The target was a 2Fe-2S ferredoxin with this sequence: MSDADTDVWDVTIEIPADADLEEAGETHTIRVGSEEYILAAAREQGLWVPADCQQGWCITCAATVLEGDVDQSDAKRYYSEDADADFALICTAKPNSDVTLKVGAHEELLRHRADTDRPPGSSKL

The starting design was a minibinder of 66 residues: SRRQFRRIYRRLFRVFHRQFMEYAQLLLEKKGSFSRRDRRKLRRQYRGMLKAVYESAKRHYRKANQ

A model of the two together, with the target as the first chain:
Amino acid sequence: MSDADTDVWDVTIEIPADADLEEAGETHTIRVGSEEYILAAAREQGLWVPADCQQGWCITCAATVLEGDVDQSDAKRYYSEDADADFALICTAKPNSDVTLKVGAHEELLRHRADTDRPPGSSKL
Amino acid sequence: SRRQFRRIYRRLFRVFHRQFMEYAQLLLEKKGSFSRRDRRKLRRQYRGMLKAVYESAKRHYRKANQ
């Protein structure tokens, strides 16, 4: 839905120096509408961050939210415990504000899921 | 085509399988061992996710062929 009243936010994406990407160690700021997924907007602008399922049940696209808020209502498997620990699945994350996030958090989220007894599979399906 | 769908499915399944096994390994390190109940719960969770993997593959396939 391309609505003239849709908010557009600055989403700053930090890429770890040890990421398996050409952009490793870089920081990119992109414009993302409040109804757009952050992953899709990044890829449209040539920033090819990792993702697999693109439906919020896997953790490949996991990021840590450093500042701002995201909407994860479309994610197939996103727990309140994940939100409390500032994780996002950027394939289904829509910005609710200007956002700063650091991609490559899949190992951290996996450990968090084990610590909170929340498997990577989705019960919403 | 069936070959295209199978390629999509196998890719997504491998992602799920690897991530689930990594989760299970971390859980084992935390608990020390799995009881029969733990293994039954893990097996149920694993099987439940196969449906999600399949549905995701259908979704990716439809997008690729539009």
């Amino acid at each position: 839905m391309s609505d003239a009243d849709t908010d557009v936010w600055d989403v700053t994406i930090e890429i770890p120096a040890d990421a398996d990407l050409e952009e490793a160690g870089e920081t990119h700021t992109i414009r993302v509408g409040s109804e757009e997924y952050i992953l899709a907007a990044a890829r449209e602008q040539g920033l090819w961050v990792p993702a697999d399922c693109q439906q919020g049940w896997c953790i490949t696209c996991a990021a840590t939210v450093l500042e701002g808020d995201v909407d994860q209502s479309d994610a197939k498997r996103y727990y309140s415990e994940d939100a409390d620990a500032d994780f996002a699945l950027i394939c289904t994350a829509k910005p609710n504000s200007d956002v700063t996030l650091k991609v490559g958090a899949h190992e951290e989220l996996l450990r968090h899921r084990a610590d909170t007894d929340r498997p990577p599979g989705s019960s919403k399906l | 085509s069936r070959r295209q769908f199978r390629r999509i499915y196998r890719r997504l399944f491998r992602v799920f399988h690897r991530q689930f096994m990594e989760y299970a390994q971390l859980l084992l390190e935390k608990k020390g061992s799995f009881s029969r109940r733990d293994r039954r719960k893990l097996r149920r969770q694993y099987r439940g996710m196969l449906k999600a993997v399949y549905e995701s593959a259908k979704r990716h396939y439809r997008k690729a062929n539009q």

However plausible they seem, the structures and binding effects described here were all predicted, not measured.

## Step 1: positions 19, 23, 26 and 45

Lysine in place of Gln19, tryptophan in place of both Tyr23 and Leu26, and isoleucine in place of Gln45 were together predicted to be harmful. The binder's Gln19 had hydrogen-bonded to target Thr60 and the Ile59 backbone, while its Tyr23 lay against target Arg113, Ala114 and Arg118 through Pro120. The variant could not be placed reliably, leaving the cause unknown, and the starting sequence remained the working design.

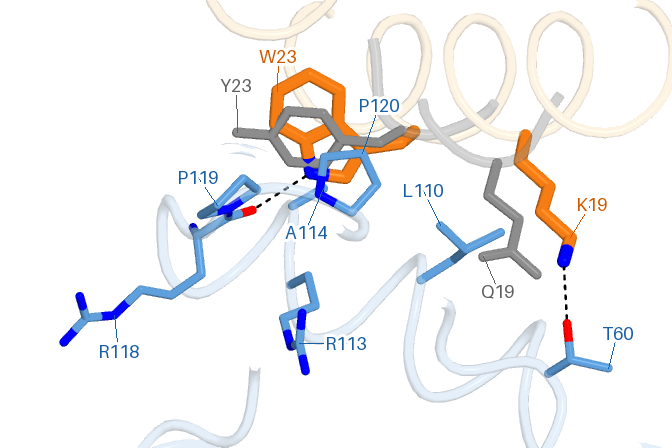
Tryptophan in place of Tyr23 and lysine in place of Gln19, with old side chains gray, new ones orange, and target residues including Thr60 and Arg113 blue. The close-ups each come from a single predicted structure, whose polar contacts are dashed; some don't hold up in repeat predictions, and the text doesn't count them.

## Step 2: positions 56 and 59

With asparagine in place of Ser56 and tryptophan in place of Arg59, both on the second helix, the modelled interface improved greatly. Serine had hydrogen-bonded to target Gln55 and Trp57; asparagine bonded to Gln55 and the Cys53 backbone while still touching Trp57. The new tryptophan covered target Gln54 and Gln55 and removed a positive charge near target Lys76. Longer polar reach and reduced repulsion may both have contributed, and the pair was carried forward.

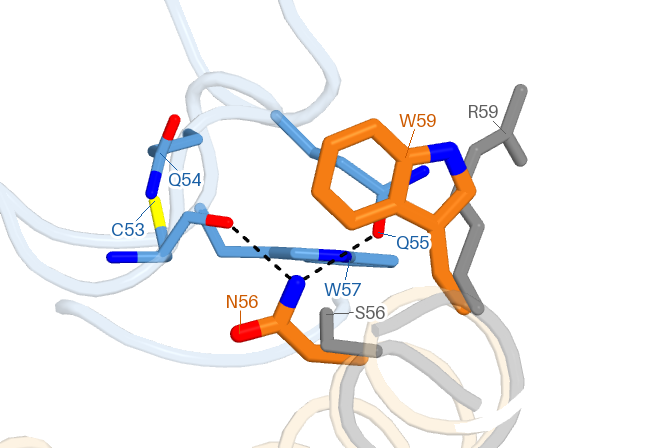
Asparagine in place of Ser56 and tryptophan in place of Arg59, beside target Cys53, Gln54, Gln55 and Trp57.

## Step 3: position 23

Tryptophan in place of Tyr23, on the first helix, was predicted to be helpful on its own. The larger ring kept tyrosine's contacts, reached target Leu110 and Asp117, and added hydrogen bonding to the target backbone at Arg113 and Arg118. An indole offers both a broad face and an NH donor, which apparently suited this site. It joined the working design.

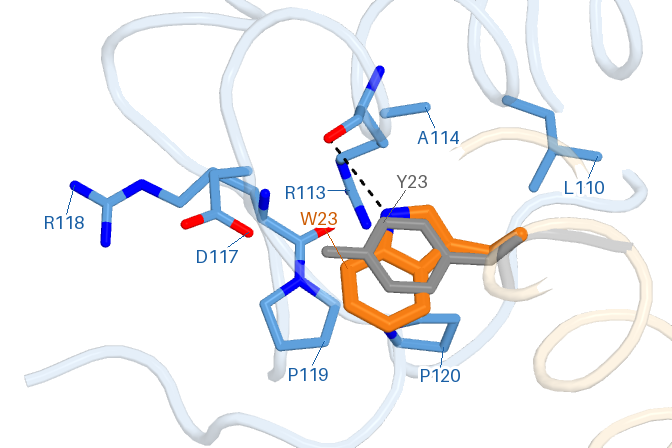
Tryptophan in place of Tyr23, among target Leu110, Arg113, Asp117 and Arg118.

## Step 4: positions 19 and 60

Asparagine in place of Gln19 and tyrosine in place of His60 made the modelled interface deteriorate sharply. The shorter amide traded bonds to target Ile59 and Thr60 for bonds to Cys58 and His106. Tyrosine bonded to target Gln54 and the Asp52 backbone, whereas histidine had engaged the Cys53 backbone. The new bonds seemed poor substitutes, though neither replacement was isolated, and both were dropped.

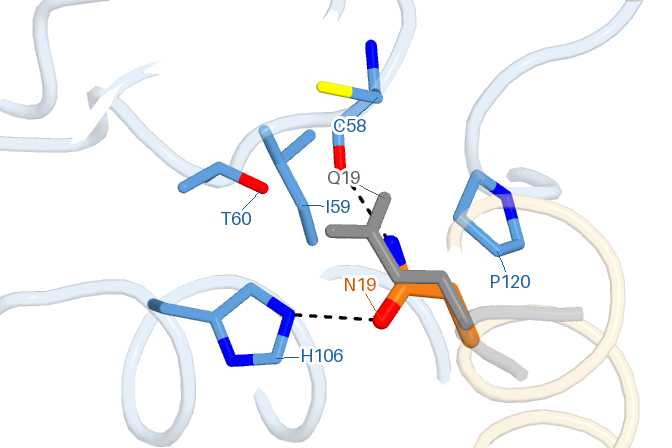
Asparagine in place of Gln19, near target Cys58, Ile59, Thr60 and His106.

## Step 5: position 52

Isoleucine in place of the binder's Ala52 was predicted to be very harmful. Alanine's methyl group had rested against target Trp57, and the branched side chain also reached target Gly121 through Ser123. The added contact probably amounted to crowding, and alanine stayed.

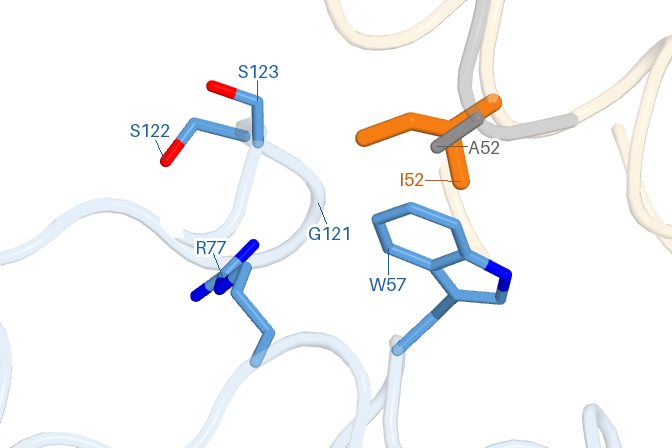
Isoleucine in place of Ala52, with target Trp57 and Gly121 through Ser123.

## Step 6: positions 20, 24, 38 and 44

Given tyrosine in place of Phe20, valine in place of Ala24, lysine in place of Asp38 and glutamate in place of Arg44, the modelled interface improved. Positions 38 and 44, previously without steady partners, formed salt bridges to target Asp117 and Lys124, respectively. Binder Lys41 lost its bridge to Asp117, while binder Lys30 gained one to target Asp115. Position 20 still only grazed the target and position 24 had no lasting contact, so the charge reversals were the likeliest, though unproven, explanation. All four entered the working design.

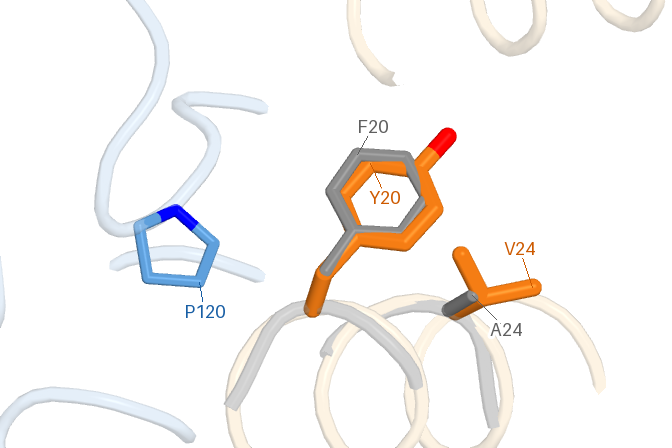
Tyrosine in place of Phe20 and valine in place of Ala24, shown with target Pro120.

## Step 7: positions 15, 23, 26 and 44

Tyrosine in place of both Val15 and Glu44, leucine in place of Trp23 and phenylalanine in place of Leu26 were predicted to be severely harmful. No dependable bound arrangement emerged, and the set was discarded. Leucine could not have supplied the indole's hydrogen bonding, nor tyrosine the salt bridge to target Lys124, but their share in the loss was uncertain.

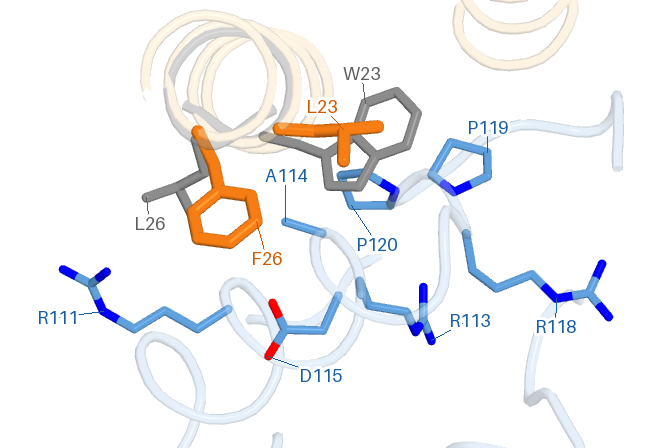
Leucine in place of Trp23 and phenylalanine in place of Leu26, overlaid on the earlier pose near target Arg111, Arg113 and Ala114.

## Step 8: position 56

With aspartate in place of Asn56, the modelled interface deteriorated markedly. Aspartate gained a salt bridge to target Lys76 and a hydrogen bond to Trp57, but lost the bond to the Cys53 backbone. Binder Phe16 also parted from target Cys53 and Cys58. Since aspartate has nearly asparagine's shape but lacks its NH2, a neutral hydrogen-bond donor probably mattered more here than an ion pair. Asparagine was retained.

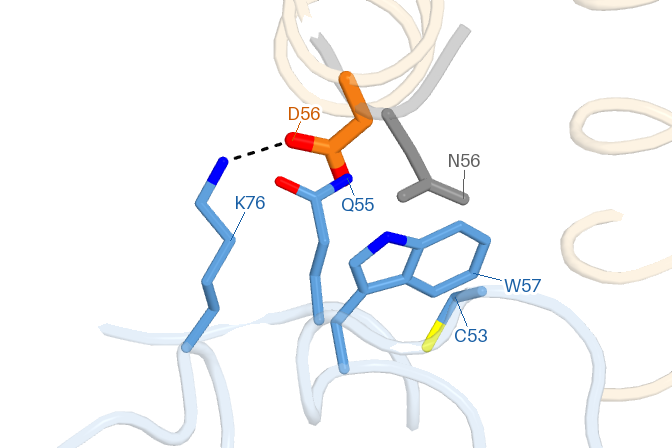
Aspartate in place of Asn56, near target Cys53, Trp57 and Lys76.

## Step 9: position 52

Methionine in place of Ala52 was predicted to be strongly harmful. It kept the contact with target Trp57 and reached Ser122, but binder Trp23, Glu44 and Gln45 each lost some packing against the target's terminal loop. Even a flexible side chain seemed too large here, and the working design was unchanged.

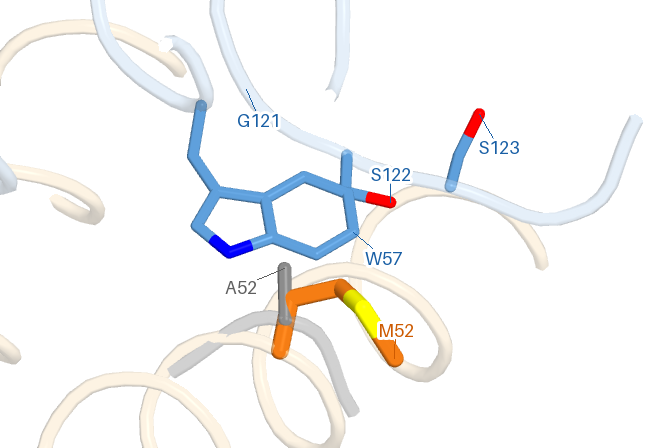
Methionine in place of Ala52, beside target Trp57 and Ser122.

## Step 10: positions 38, 49, 59 and 63

Arginine in place of Lys38, serine in place of both Met49 and Lys63, and histidine in place of Trp59 caused a large deterioration in the modelled interface. Arginine preserved the bridge to target Asp117, and position 63 had been marginal anyway. However, Ser49 only skimmed target Gly121 and Ser122, where methionine had nestled, and His59 gave up most of tryptophan's coverage of target Gln54 and Gln55. Lost packing was the probable cost, and none was kept.

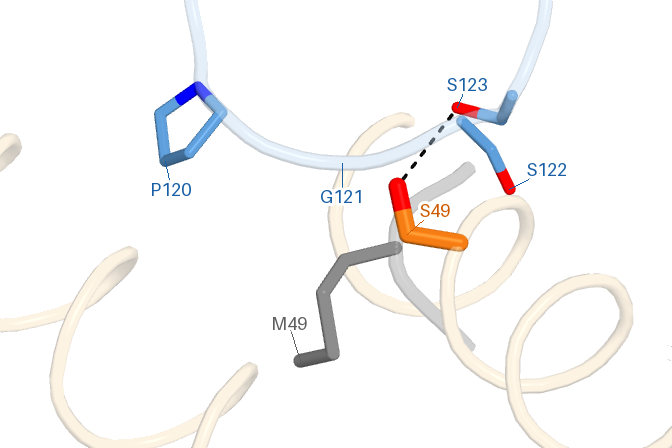
Serine in place of Met49, alongside target Pro120 through Ser123.

## Step 11: positions 19, 23, 38 and 63

Valine in place of Gln19, glutamine in place of Trp23, arginine in place of Lys38 and leucine in place of Lys63 were predicted to be highly harmful. The binder's placement was too uncertain to yield contacts. Removing both the amide that engaged target Ile59 and Thr60 and the ring at position 23 was a plausible cause. The working design stood.

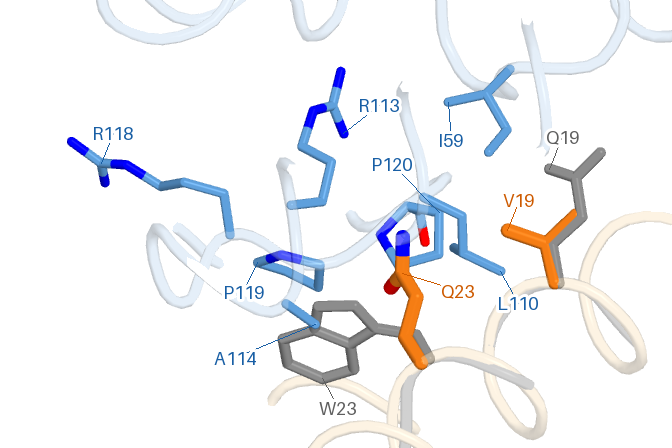
Glutamine in place of Trp23 and valine in place of Gln19, superimposed on the earlier pose near target Ile59, Arg113 and Pro120.

## Step 12: positions 16, 23, 52 and 63

With arginine in place of Phe16, tyrosine in place of Trp23, asparagine in place of Ala52 and leucine in place of Lys63, the modelled interface deteriorated greatly. Phenylalanine had touched target Cys53, Trp57, Cys58 and Gly121; arginine retained only Cys58. Tyrosine lost the indole's backbone bonds, and asparagine added bulk at position 52, although it bonded to target Gly121. Any of these could have contributed, and all four were set aside.

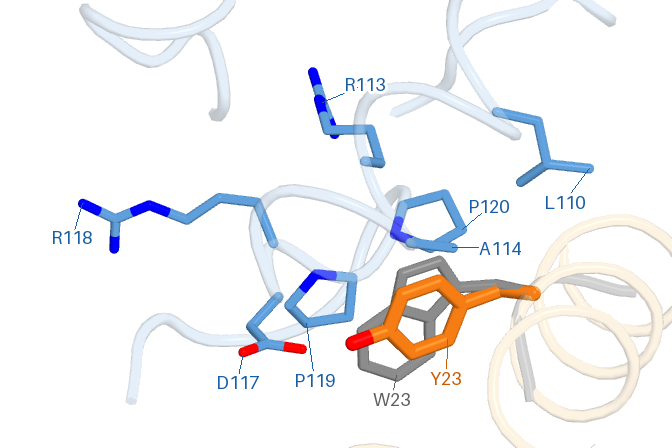
Tyrosine in place of Trp23, with target Arg113, Ala114 and Arg118 through Pro120.

## Step 13: position 23

Tyrosine in place of Trp23, now alone, was predicted to be harmful. Contacts with target Leu110 and Asp117 disappeared, along with the backbone bonds to Arg113 and Arg118, mirroring step 3. The loss was smaller than in step 12, suggesting that the other replacements there had added damage. Tryptophan remained.

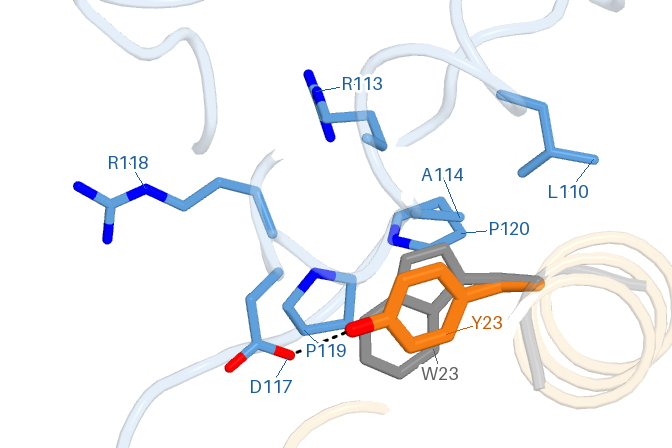
Tyrosine in place of Trp23, amid target Leu110, Arg113, Asp117 and Arg118.

## Step 14: position 52

Aspartate in place of Ala52 made the modelled interface deteriorate severely. It still touched target Trp57, and added a salt bridge to Arg77 and hydrogen bonds to Ser123. Meanwhile, binder Glu44 and Gln45 lost packing against target Lys124, and Gln45 its bond to target Leu125. The larger side chain may have disturbed the target's tail despite finding polar partners, and alanine was kept.

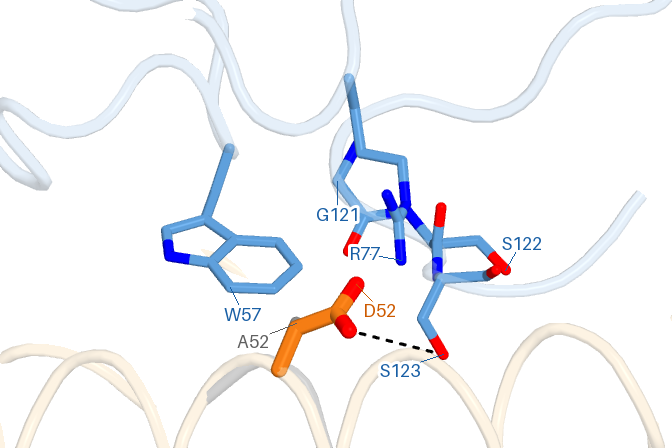
Aspartate in place of Ala52, near target Trp57, Arg77 and Ser123.

## Step 15: positions 23, 27, 44 and 48

Isoleucine in place of Trp23, tyrosine in place of both Leu27 and Glu44, and leucine in place of Gly48 were predicted to be very harmful. Isoleucine no longer reached target Asp117 through Pro120, the bridge to target Lys124 vanished, and Leu48 lacked glycine's backbone bonds to target Ser123. The binder shifted, and a new bond from its Tyr27 to the target's Arg118 backbone evidently could not compensate. Nothing was carried forward.

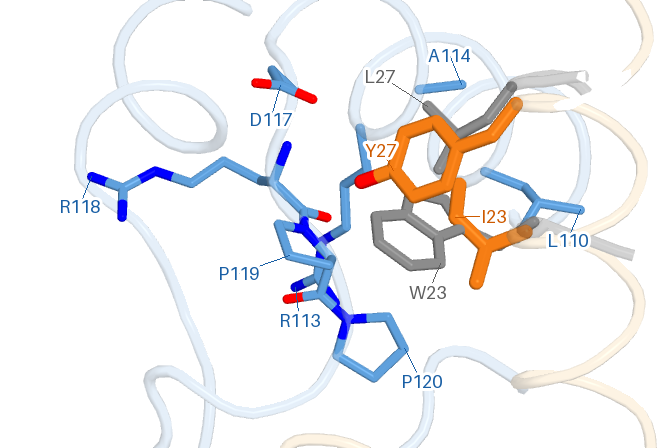
Isoleucine in place of Trp23 and tyrosine in place of Leu27, beside target Leu110, Ala114 and Arg118.

## Step 16: position 20

Phenylalanine in place of Tyr20 was predicted to be harmless, leaving the design about level. Either ring merely brushed the target around Pro120. The hydroxyl therefore seemed dispensable and an unlikely source of the gain in step 6. The working design kept tyrosine.

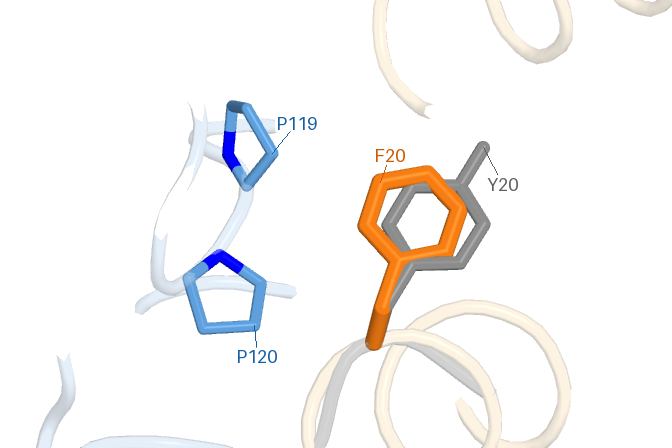
Phenylalanine in place of Tyr20, near target Pro119 and Pro120.

## Step 17: positions 27, 55, 56 and 63

With phenylalanine in place of Leu27, lysine in place of Glu55, histidine in place of Asn56 and glutamate in place of Lys63, the modelled interface deteriorated steeply. Phe27 exchanged target Ala114 for Asp117, and Lys55 reached target Leu125. Histidine bonded to target Ser123 but abandoned Cys53, while binder Gln19 lost its bond to the target's Ile59 backbone. The departure from Cys53 recalled step 8, although no single replacement could be blamed, and none was adopted.

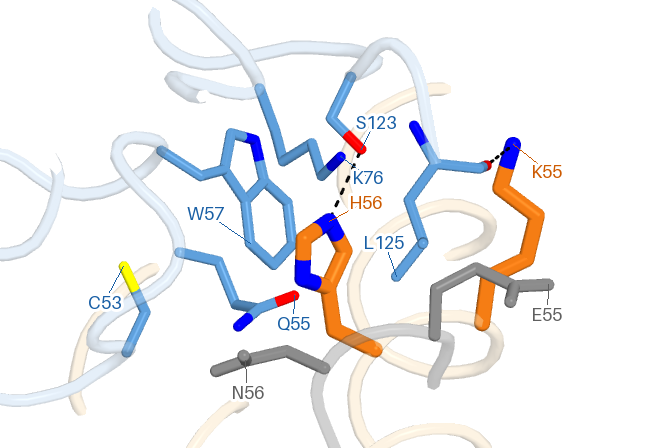
Histidine in place of Asn56 and lysine in place of Glu55, with target Cys53, Trp57, Ser123 and Leu125.

## The resulting design

The best design, predicted to be far better than the start, combined the replacements of steps 2, 3 and 6: SRRQFRRIYRRLFRVFHRQYMEWVQLLLEKKGSFSRRKRRKLREQYRGMLKAVYENAKWHYRKANQ

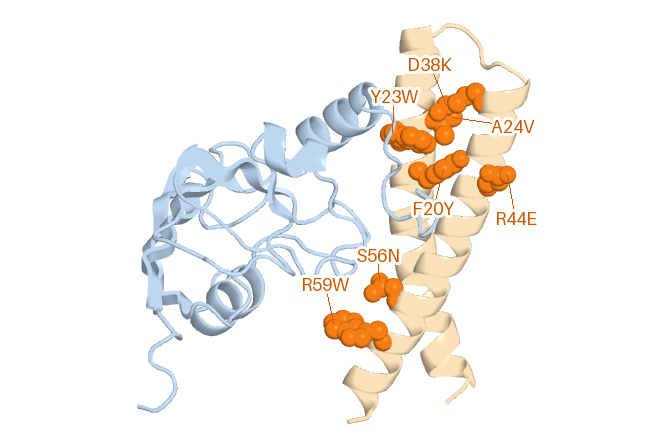
The final complex, with the target pale blue, the binder pale orange, and side chains that differ from the start as orange spheres.

On the binder's first helix, the predictions favored tryptophan at position 23, spanning the target from Leu110 to Pro120 and bonding to its backbone. They also supported an aromatic Phe16 against target Trp57 and its neighboring cysteines, and a Gln19 long enough to reach target Ile59 and Thr60, though these were changed only in combinations. Position 20 accepted phenylalanine or tyrosine.

On the second helix, they favored a small alanine at 52 and a neutral asparagine at 56, bonded to the target's Cys53 backbone. Grouped replacements pointed to glycine at 48, substantial packing from Met49 and Trp59, and complementary charges at 38 and 44, facing target Asp117 and Lys124.

The predictions disfavored shrinking Trp23, enlarging Ala52 and giving up established bonds to the target backbone, even when the replacement brought a new salt bridge.